The target is D,D-heptose 1,7-bisphosphate phosphatase from Actinomycetota.

Target sequence: MPNRDRPAAVLFDRDGTLIADVPYNRDPDLVAPLPGARHALDRLRWAGVPVGVVTNQSGVARGLIQTRELRRVHARVEELLGPFDVWAVCPHDEDDGCGCRKPAPGLVFRAAAVLGVSARDCVLIGDIGRDVEAARAAGARGILVPTAQTLAREIQDAQEVAHDLADAVDRALRPRPPASGTARERAAAARAARERAARPESEALP

Starting minibinder sequence: MSEKEVEKYKLLAAADNLALAADEAGDDELYDKIERWIRKNYDKYEIAIFANKASEEDLEKIRKELEEE

A model of the two together, with the target as the first chain:
């Protein structure tokens, strides 16, 4: 395959995708990488593909997280998962009328702009529908990696569904498929998400 | 997104990068100076927090602007 089939960058949601979802987390010691996250990122780094994070953090607008605390949480994420080429963070509440809070496309556009690439050449990997919707709105490719909390309709509506982060990276490194994934693939991804949620972290899939 | 908007977000990213570095060094005076600069030059609806590598050109531009405070 030509190297030009690689994405210009792969962007990830933070909570529920790279690290465990701790609501309004302001404590770096509570950062817990999800199984396979470091290896998935390292595969992209080895391939020379820039990696970034796009995340909604309404705790900032709500006064639950100070920006200083959020920067410390980000630093801890990088200690555990390696460096990211960009972080695009929406600090707004849903009532703030911003253009960046997912499912709006603003974080994808801003991440792509800072990286010097076109948003349409980026992939966004996340665990809920607003991640895929933000990618679509930006003209980027969206890949859903469900958790046990991902809604059935989000799995049904996503154009691409992967059963874990390793599968999502495999897909991101191949050309976008011309059609939606099969019902079998979606059911397998839902089963895999439930199986990951039921296991102790030390026994989770790679 | 216009070239002007792109440069605006690159400069914000540089300021965030310097704020993190100041915090890691325990330099609260510099950290507060950077936060005041961010609040002066960006508003609530334009702020997206970046923690990424900024170009040396953008970092130097921020340092120069901070000297004007």
């Amino acid at each position: 395959m030509p190297n030009r089939d690689r994405p210009a960058a792969v962007l990830f949601d933070r909570d529920g995708t790279l690290i465990a979802d701790v609501p309004y987390n302001r404590d770096p010691d509570l950062v817990a990488p999800l199984p396979g996250a470091r290896h998935a990122l390292d595969r992209l780094r080895w391939a020379g593909v820039p990696v970034g994070v796009v995340t909604n953090q309404s705790g900032v607008a709500r006064g639950l997280i100070q920006t200083r605390e959020l920067r410390r949480v980000h630093a801890r994420v990088e200690e555990l998962l390696g460096p990211f080429d960009v972080w695009a963070v929406c600090p707004h509440d849903e009532d703030d009328g911003c253009g960046c809070r997912k499912p709006a496309p603003g974080l994808v556009f801003r991440a792509a702009a800072v990286l010097g690439v076109s948003a349409r050449d980026c992939v966004l990997i996340g665990d809920i529908g607003r991640d895929v919707e933000a990618a679509r709105a930006a003209g980027a490719r969206g890949i859903l990696v469900p958790t046990a909390q991902t809604l059935a309709r989000e799995i049904q509506d996503a154009q691409e569904v992967a059963h874990d982060l390793a599968d999502a990276v495999d897909r991101a490194l191949r050309p976008r498929p011309p059609a939606s994934g099969t019902a079998r693939e979606r059911a397998a991804a839902a089963r895999a998400a439930r199986e990951r949620a039921a296991r102790p972290e030390s026994e989770a899939l790679p | 997104m216009s070239e002007k908007e792109v440069e605006k977000y690159k400069l914000l990213a540089a300021a965030d990068n310097l704020a993190l570095a100041a915090d890691e060094a325990g330099d609260d005076e510099l950290y507060d100076k950077i936060e005041r600069w961010i609040r002066k030059n960006y508003d609530k609806y334009e702020i997206a927090i970046f923690a990424n590598k900024a170009s040396e050109e953008d970092l130097e531009k921020i340092r120069k602007e901070l000297e004007e405070e």

All structures here, and all verdicts on whether binding rises, falls or holds, are computed rather than measured.

Does binding rise after Asp16→Asn and Asn52→Ser? In the starting binder, Asp16 in the first helix forms a salt bridge with target Arg71, and loop residue Asn52 rests against target Asp85.

Yes, predicted binding rises, and this candidate becomes the incumbent. Asn16 hydrogen-bonds to Arg71, while Ser52 only grazes target Asp85, Val86 and Val114. Binder Tyr45 also gains a backbone hydrogen bond to target His92. The contacts do not reveal which mutation helps.

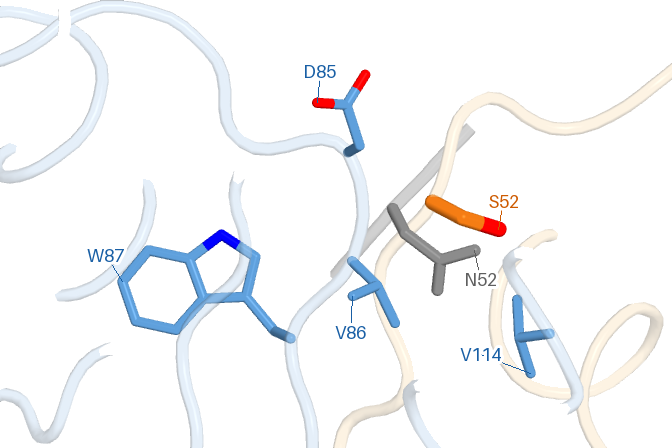
Asn52→Ser near target Asp85, Val86 and Val114, with the old side chain gray, the new one orange and target residues blue. The close-ups each come from a single predicted structure, whose polar contacts are dashed; only those that persist from model to model count as bonds in the text.

Are Tyr45→Met and Ile47→Pro a gain, a loss or a wash? Both sit in the loop before the binder's strand, where Tyr45 lies against target His92 and hydrogen-bonds to it through the backbone, and Ile47 brushes target Pro91.

A predicted gain, and both are kept. Met45 contacts target His92, Asp96 and Cys98, and Pro47 settles against target Cys100 and Arg110. Proline may stiffen the loop while flexible methionine adapts to the surface, though their effects cannot be separated.

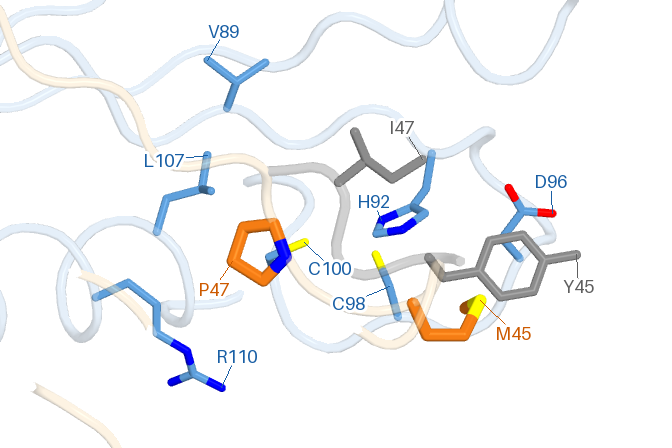
Ile47→Pro and Tyr45→Met near target His92, Cys98, Cys100 and Arg110, with the old binder laid onto the new pose.

Is the Ala51→Ser candidate a stronger binder than the incumbent? Ala51, just past the binder's strand, makes only faint contact with target Phe84 and Asp85.

Yes, it is predicted to be stronger, and it takes over. Ser51 hydrogen-bonds to the backbone of Asp85, and binder Lys53 now lies against target Pro83 and Asp85. The added hydroxyl probably helps fasten this loop with little extra bulk.

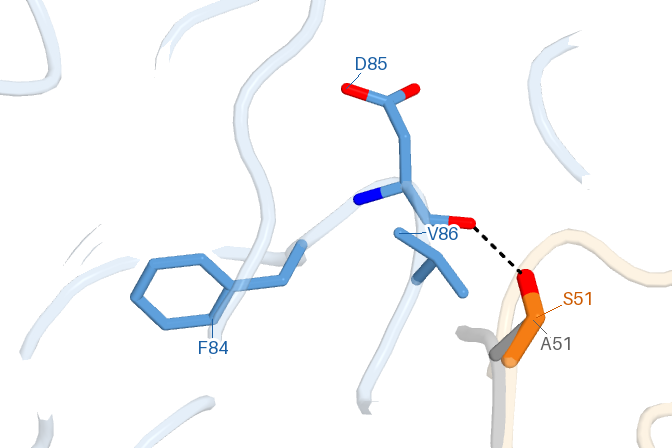
Ala51→Ser beside target Phe84, Asp85 and Val86.

Does binding increase with Tyr9→Lys, Asp23→Ala and Met45→Ile? In the binder's first helix, Tyr9 leans on and hydrogen-bonds to target Arg110, and Asp23 forms salt bridges with target Arg68 and Arg72. Met45 touches target His92 and Asp96.

No, computed binding falls sharply, and the incumbent stays. Lys9 puts a positive charge beside Arg110, Ala23 gives up the salt bridges, and Ile45 contacts His92 as the binder shifts position. Charge repulsion and lost pairing are both plausible causes.

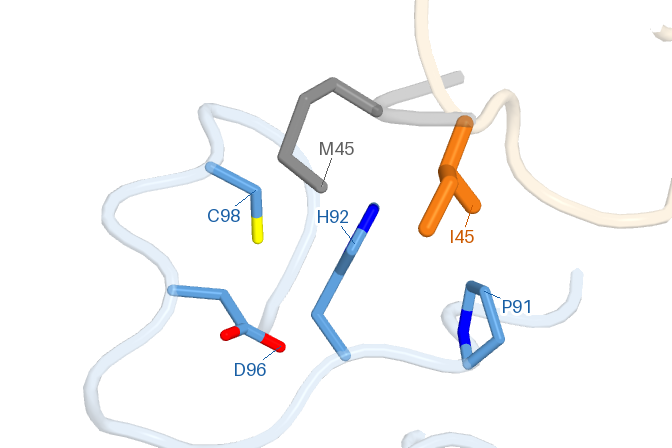
Met45→Ile near target Pro91, His92, Asp96 and Cys98.

Gain, loss or wash for Met1→Gly with Ser51→Lys? The binder's N-terminal Met1 lies against target Arg110 and Ala113, and Ser51 bonds to the backbone of target Asp85.

A predicted loss, so neither is kept. Gly1 has no lasting contact, Lys51 touches target Val114 instead, and binder Lys53 lets go of target Pro83 and Asp85. Loosening that loop may be the cost, although the glycine could contribute.

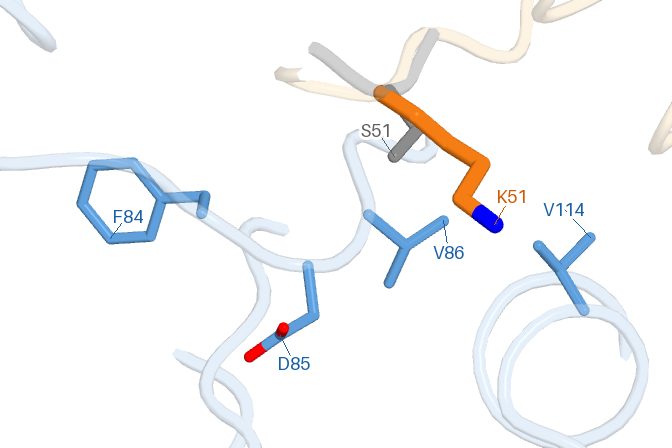
Ser51→Lys near target Asp85 and Val114.

Does a candidate with Asn16→Asp and Ser52→Ala bind more strongly than the incumbent? Here Asn16 hydrogen-bonds to target Arg71, and Ser52 to target Glu78.

No, it is modelled as far weaker and is dropped. Asp16 regains its salt bridge, and Ala52 touches target Val86 but has no hydroxyl for Glu78. Binder Phe50 loses its backbone hydrogen bond with target Trp87, while binder Ile49 gains one with target Val89, suggesting a less favorable strand pairing.

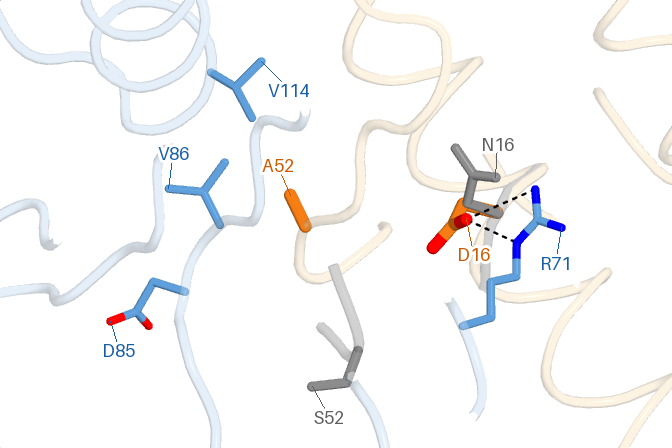
Ser52→Ala and Asn16→Asp near target Val86 and Arg71, with the old binder laid onto the new pose.

Does binding rise after Tyr9→Asp, Asp28→Glu and Glu46→Asp? Tyr9 hydrogen-bonds to target Arg110, Asp28 in the second helix pairs with target Arg68, and loop residue Glu46 skims target Pro91 and His92.

Yes, it is predicted to rise, and all three carry forward. Asp9 and Asp46 both form salt bridges with Arg110, Asp9 also touches target Val114, and Glu28 keeps the Arg68 pairing. Flanking Arg110 with carboxylates is a likely benefit, but no single mutation can claim the credit.

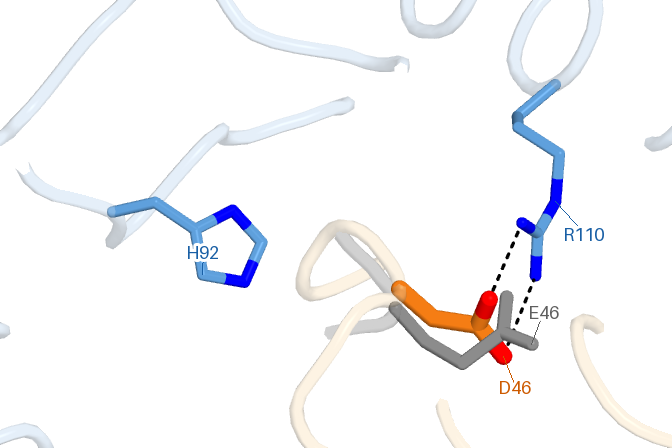
Glu46→Asp with target His92 and Arg110.

Is Glu35→Lys a gain, a loss or a wash? Glu35, in the binder's second helix, forms a salt bridge with target Arg71.

A large predicted loss, and glutamate stays. Lys35 merely grazes target Thr67, and binder Met1, Lys10 and Ala19 lose contacts too. Reversing the charge probably turns attraction to Arg71 into repulsion, unsettling the neighboring helix as well.

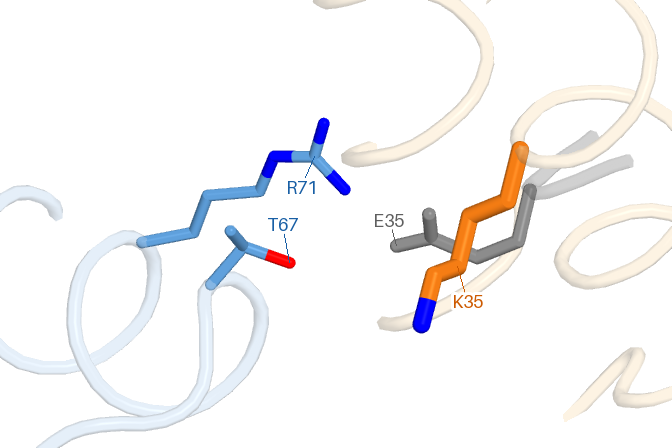
Glu35→Lys near target Thr67 and Arg71.

Is the Met1→Gln candidate stronger than the incumbent? Met1 rests on target Arg110 and Ala113.

No, its computed binding is about equivalent, and methionine stays. Gln1 keeps only the Ala113 contact, which suggests that methionine's contact with Arg110 adds little.

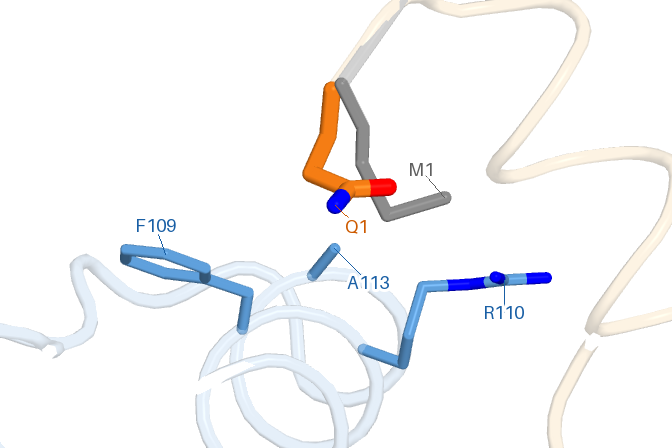
Met1→Gln near target Phe109, Arg110 and Ala113.

Does binding improve with Ala48→Gln? Ala48, in the binder's strand, pairs backbone to backbone with target Val89.

No, predicted binding stays about flat, and alanine is retained. Gln48 preserves the pairing, adds a hydrogen bond to target Thr67 and touches target Pro91. The cost of ordering a flexible polar side chain and stripping away its water may cancel those additions.

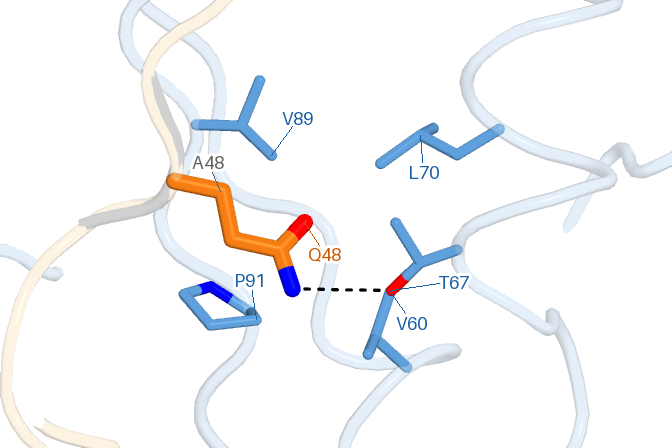
Ala48→Gln near target Thr67, Val89 and Pro91.

Do Asp23→Glu and Glu28→Ser amount to a gain, a loss or a wash? Asp23 forms salt bridges with target Arg68 and Arg72, and Glu28 also pairs with Arg68.

A predicted wash, leaving the incumbent in place. Glu23 keeps both pairings and lies along Arg68, while Ser28 has no persistent partner. Either the acid at position 28 is dispensable, or the longer one at 23 makes up for it.

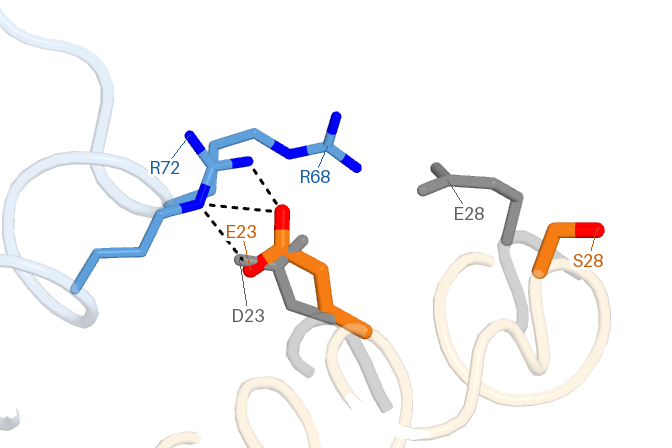
Asp23→Glu and Glu28→Ser with target Arg68 and Arg72.

Do Glu24→Pro and Tyr31→Asp make a stronger binder than the incumbent? Glu24, late in the first helix, brushes target Ala75. Tyr31, in the second, lies against target Arg68 and hydrogen-bonds to target Arg71.

No, the candidate is predicted to be much weaker and is set aside. Pro24 makes no stable contact. Asp31 pairs with Arg68, but binder Asp23 and Glu28 lose their bridges to it. The new acid may simply displace existing partners, and proline, lacking a backbone NH, may distort the helix.

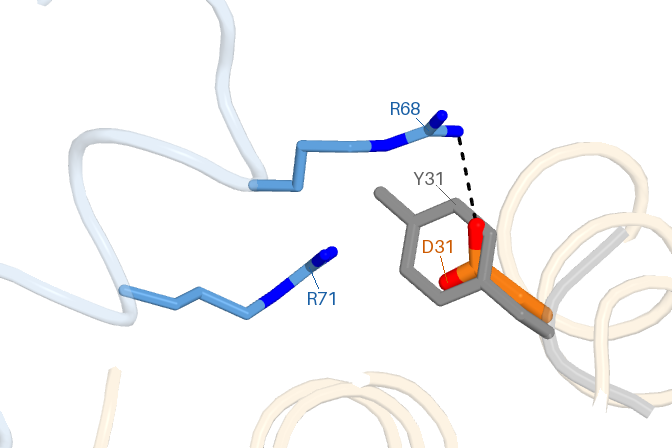
Tyr31→Asp with target Arg68 and Arg71.

Does binding rise after Ala19→Glu and Pro47→Leu? Ala19 in the first helix touches target Arg71, and Pro47 nestles against target Cys100, Leu107 and Arg110.

No, modelled binding drops steeply, and neither is kept. Glu19 gains a salt bridge with Arg71, but binder Tyr31 loses its hydrogen bond there. Leu47 only skims target Pro91, and binder Asp46 loses its bridge to Arg110. The loop may depend on proline's shape, though crowding around Arg71 could also matter.

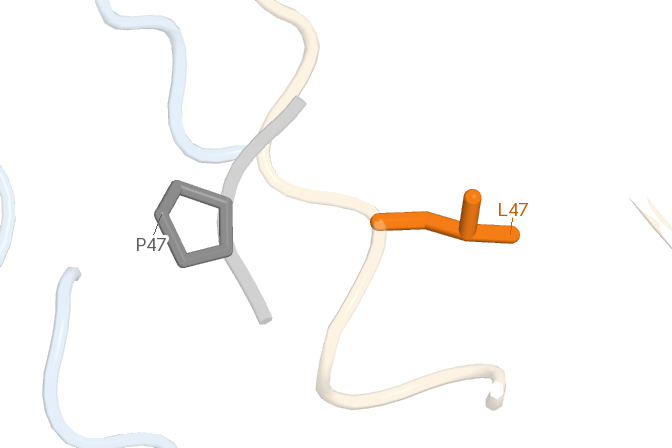
Pro47→Leu, with the old binder laid onto the new pose and no target residue close enough to draw.

Gain, loss or wash for Ile49→Tyr? Ile49, in the binder's strand, sits against target Ala88.

A computed loss, so isoleucine stays. Tyr49 keeps that contact and reaches target Arg110 with a hydrogen bond. However, binder Asp46 no longer lies against Arg110, and binder Ser51 loses its bond to target Asp85. The larger ring seems to disturb more than it adds.

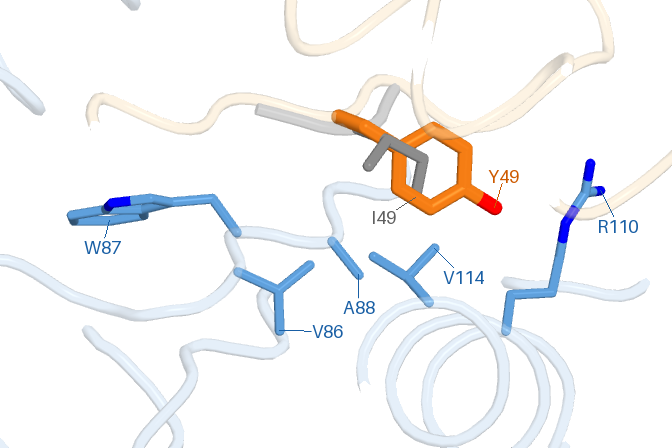
Ile49→Tyr near target Ala88, Arg110 and Val114.

Is a candidate with Ala19→Gln, Tyr31→Glu and Met45→Gln stronger than the incumbent? Ala19 touches target Arg71, Tyr31 engages target Arg68 and Arg71, and Met45 rests on target Cys98.

No, it is expected to be weaker and is discarded. Gln19 hydrogen-bonds to Arg71 and Glu31 pairs with Arg68, but binder Glu28 and Glu35 lose their salt bridges. Gln45 makes only glancing contacts. The new polar groups may be competing for arginines that already have partners.

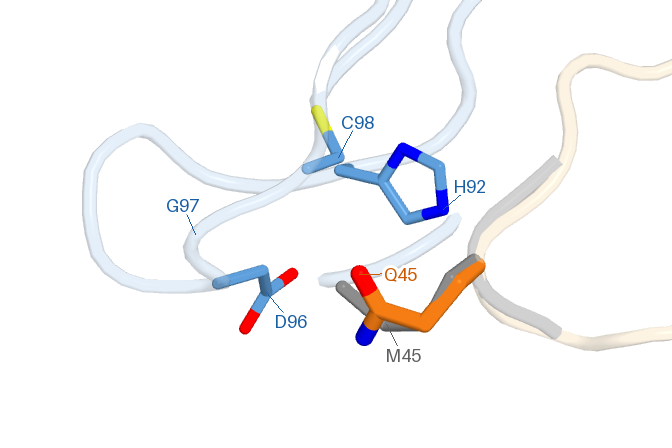
Met45→Gln near target His92, Asp96, Gly97 and Cys98.

Does binding increase with Lys10→Ser, Leu20→Val and Phe50→Val? In the first helix, Lys10 touches target Val114, and Leu20 touches target Arg71 and Ala75. In the strand, Phe50 fits among target Leu70, Arg71, His74, Trp87 and Val89.

No, predicted binding falls a long way, and the incumbent holds. Ser10 loses contact, Val20 reaches only Arg71, and Val50 retains only Trp87, including the backbone hydrogen bond. All three side chains shrink, so lost packing is the likely cause, perhaps most of all where the ring sat.

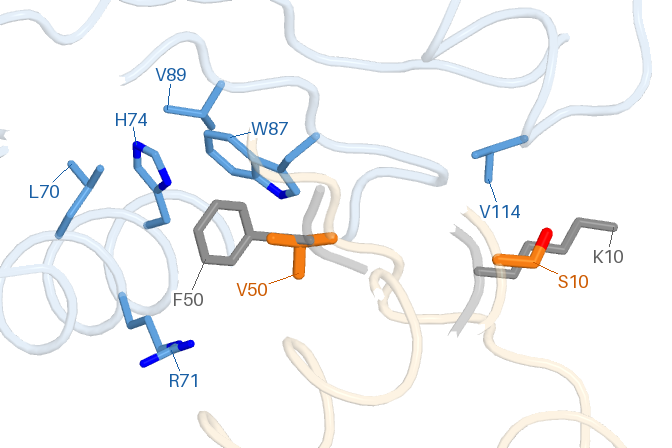
Phe50→Val and Lys10→Ser near target Leu70, His74, Trp87 and Val114.

Are Asn16→Glu and Lys53→Leu a gain, a loss or a wash? Asn16 hydrogen-bonds to target Arg71, while loop residue Lys53 lies against target Pro83 and forms a salt bridge with target Asp85.

A heavy predicted loss, and both are dropped. Glu16 hardly reaches Arg71 despite its opposite charge, and Leu53 only brushes Asp85. Leucine cannot replace lysine's charge, and either lost polar link could contribute.

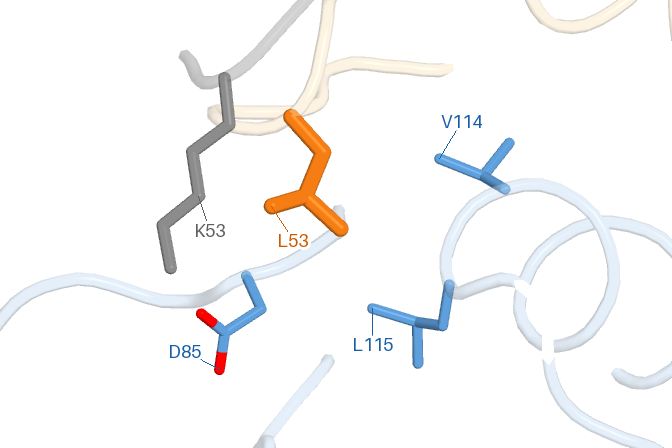
Lys53→Leu near target Asp85, Val114 and Leu115, with the old binder laid onto the new pose.

Do Asn16→Asp and Ala48→Gly give a stronger binder than the incumbent? Asn16 hydrogen-bonds to target Arg71, and Ala48 pairs with the backbone of target Val89.

No, the prediction is weaker binding, and neither is adopted. Asp16 forms a salt bridge with Arg71 and Gly48 keeps the backbone pairing, but binder Phe50 loses touch with Arg71. Glycine may loosen the strand, or aspartate may draw the arginine away from the ring.

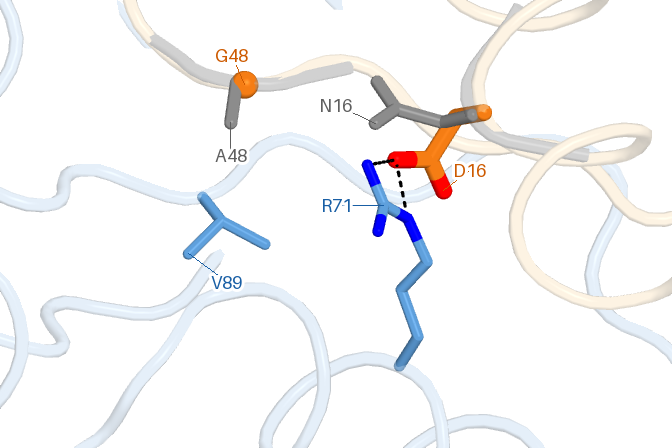
Ala48→Gly and Asn16→Asp with target Val89 and Arg71.

The best design overall carries Tyr9→Asp, Asp16→Asn, Asp28→Glu, Tyr45→Met, Glu46→Asp, Ile47→Pro, Ala51→Ser and Asn52→Ser. It is predicted to bind far better than the starting design, and its interface is modelled with confidence.

Final sequence: MSEKEVEKDKLLAAANNLALAADEAGDEELYDKIERWIRKNYDKMDPAIFSSKASEEDLEKIRKELEEE

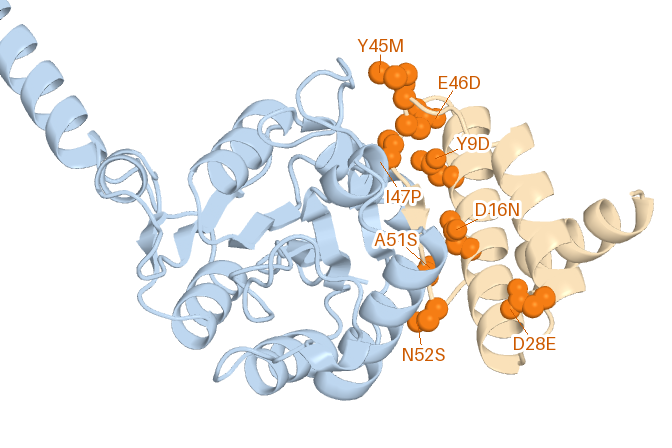
The final complex, with the target pale blue, the binder pale orange and side chains that differ from the start as orange spheres.

What, then, does this target want from a binder? The predictions favor well-placed acids facing its arginines: binder Asp9 and Asp46 at target Arg110, Asp or Glu at binder position 23 for target Arg68 and Arg72, and binder Glu35 at target Arg71. More acid is not always better. Candidates with neutral Asn16, small Ala19 and aromatic Tyr31 fare better than those with acids there, although those comparisons all involve other mutations.

The predictions also favor a binder strand paired with target Trp87 and Val89, carrying Ala or Gln at 48, isoleucine at 49 and a broad aromatic ring at 50. Before it, they favor a loop with Met45 and Pro47. After it, they favor small hydroxyl side chains at 51 and 52, for target Asp85's backbone and target Glu78, and a positive Lys53 beside Asp85.

They argue against lysine at binder position 35 and probably at 9, proline in the first helix, shrinking the side chains that supply packing, and adding contacts that displace existing ones.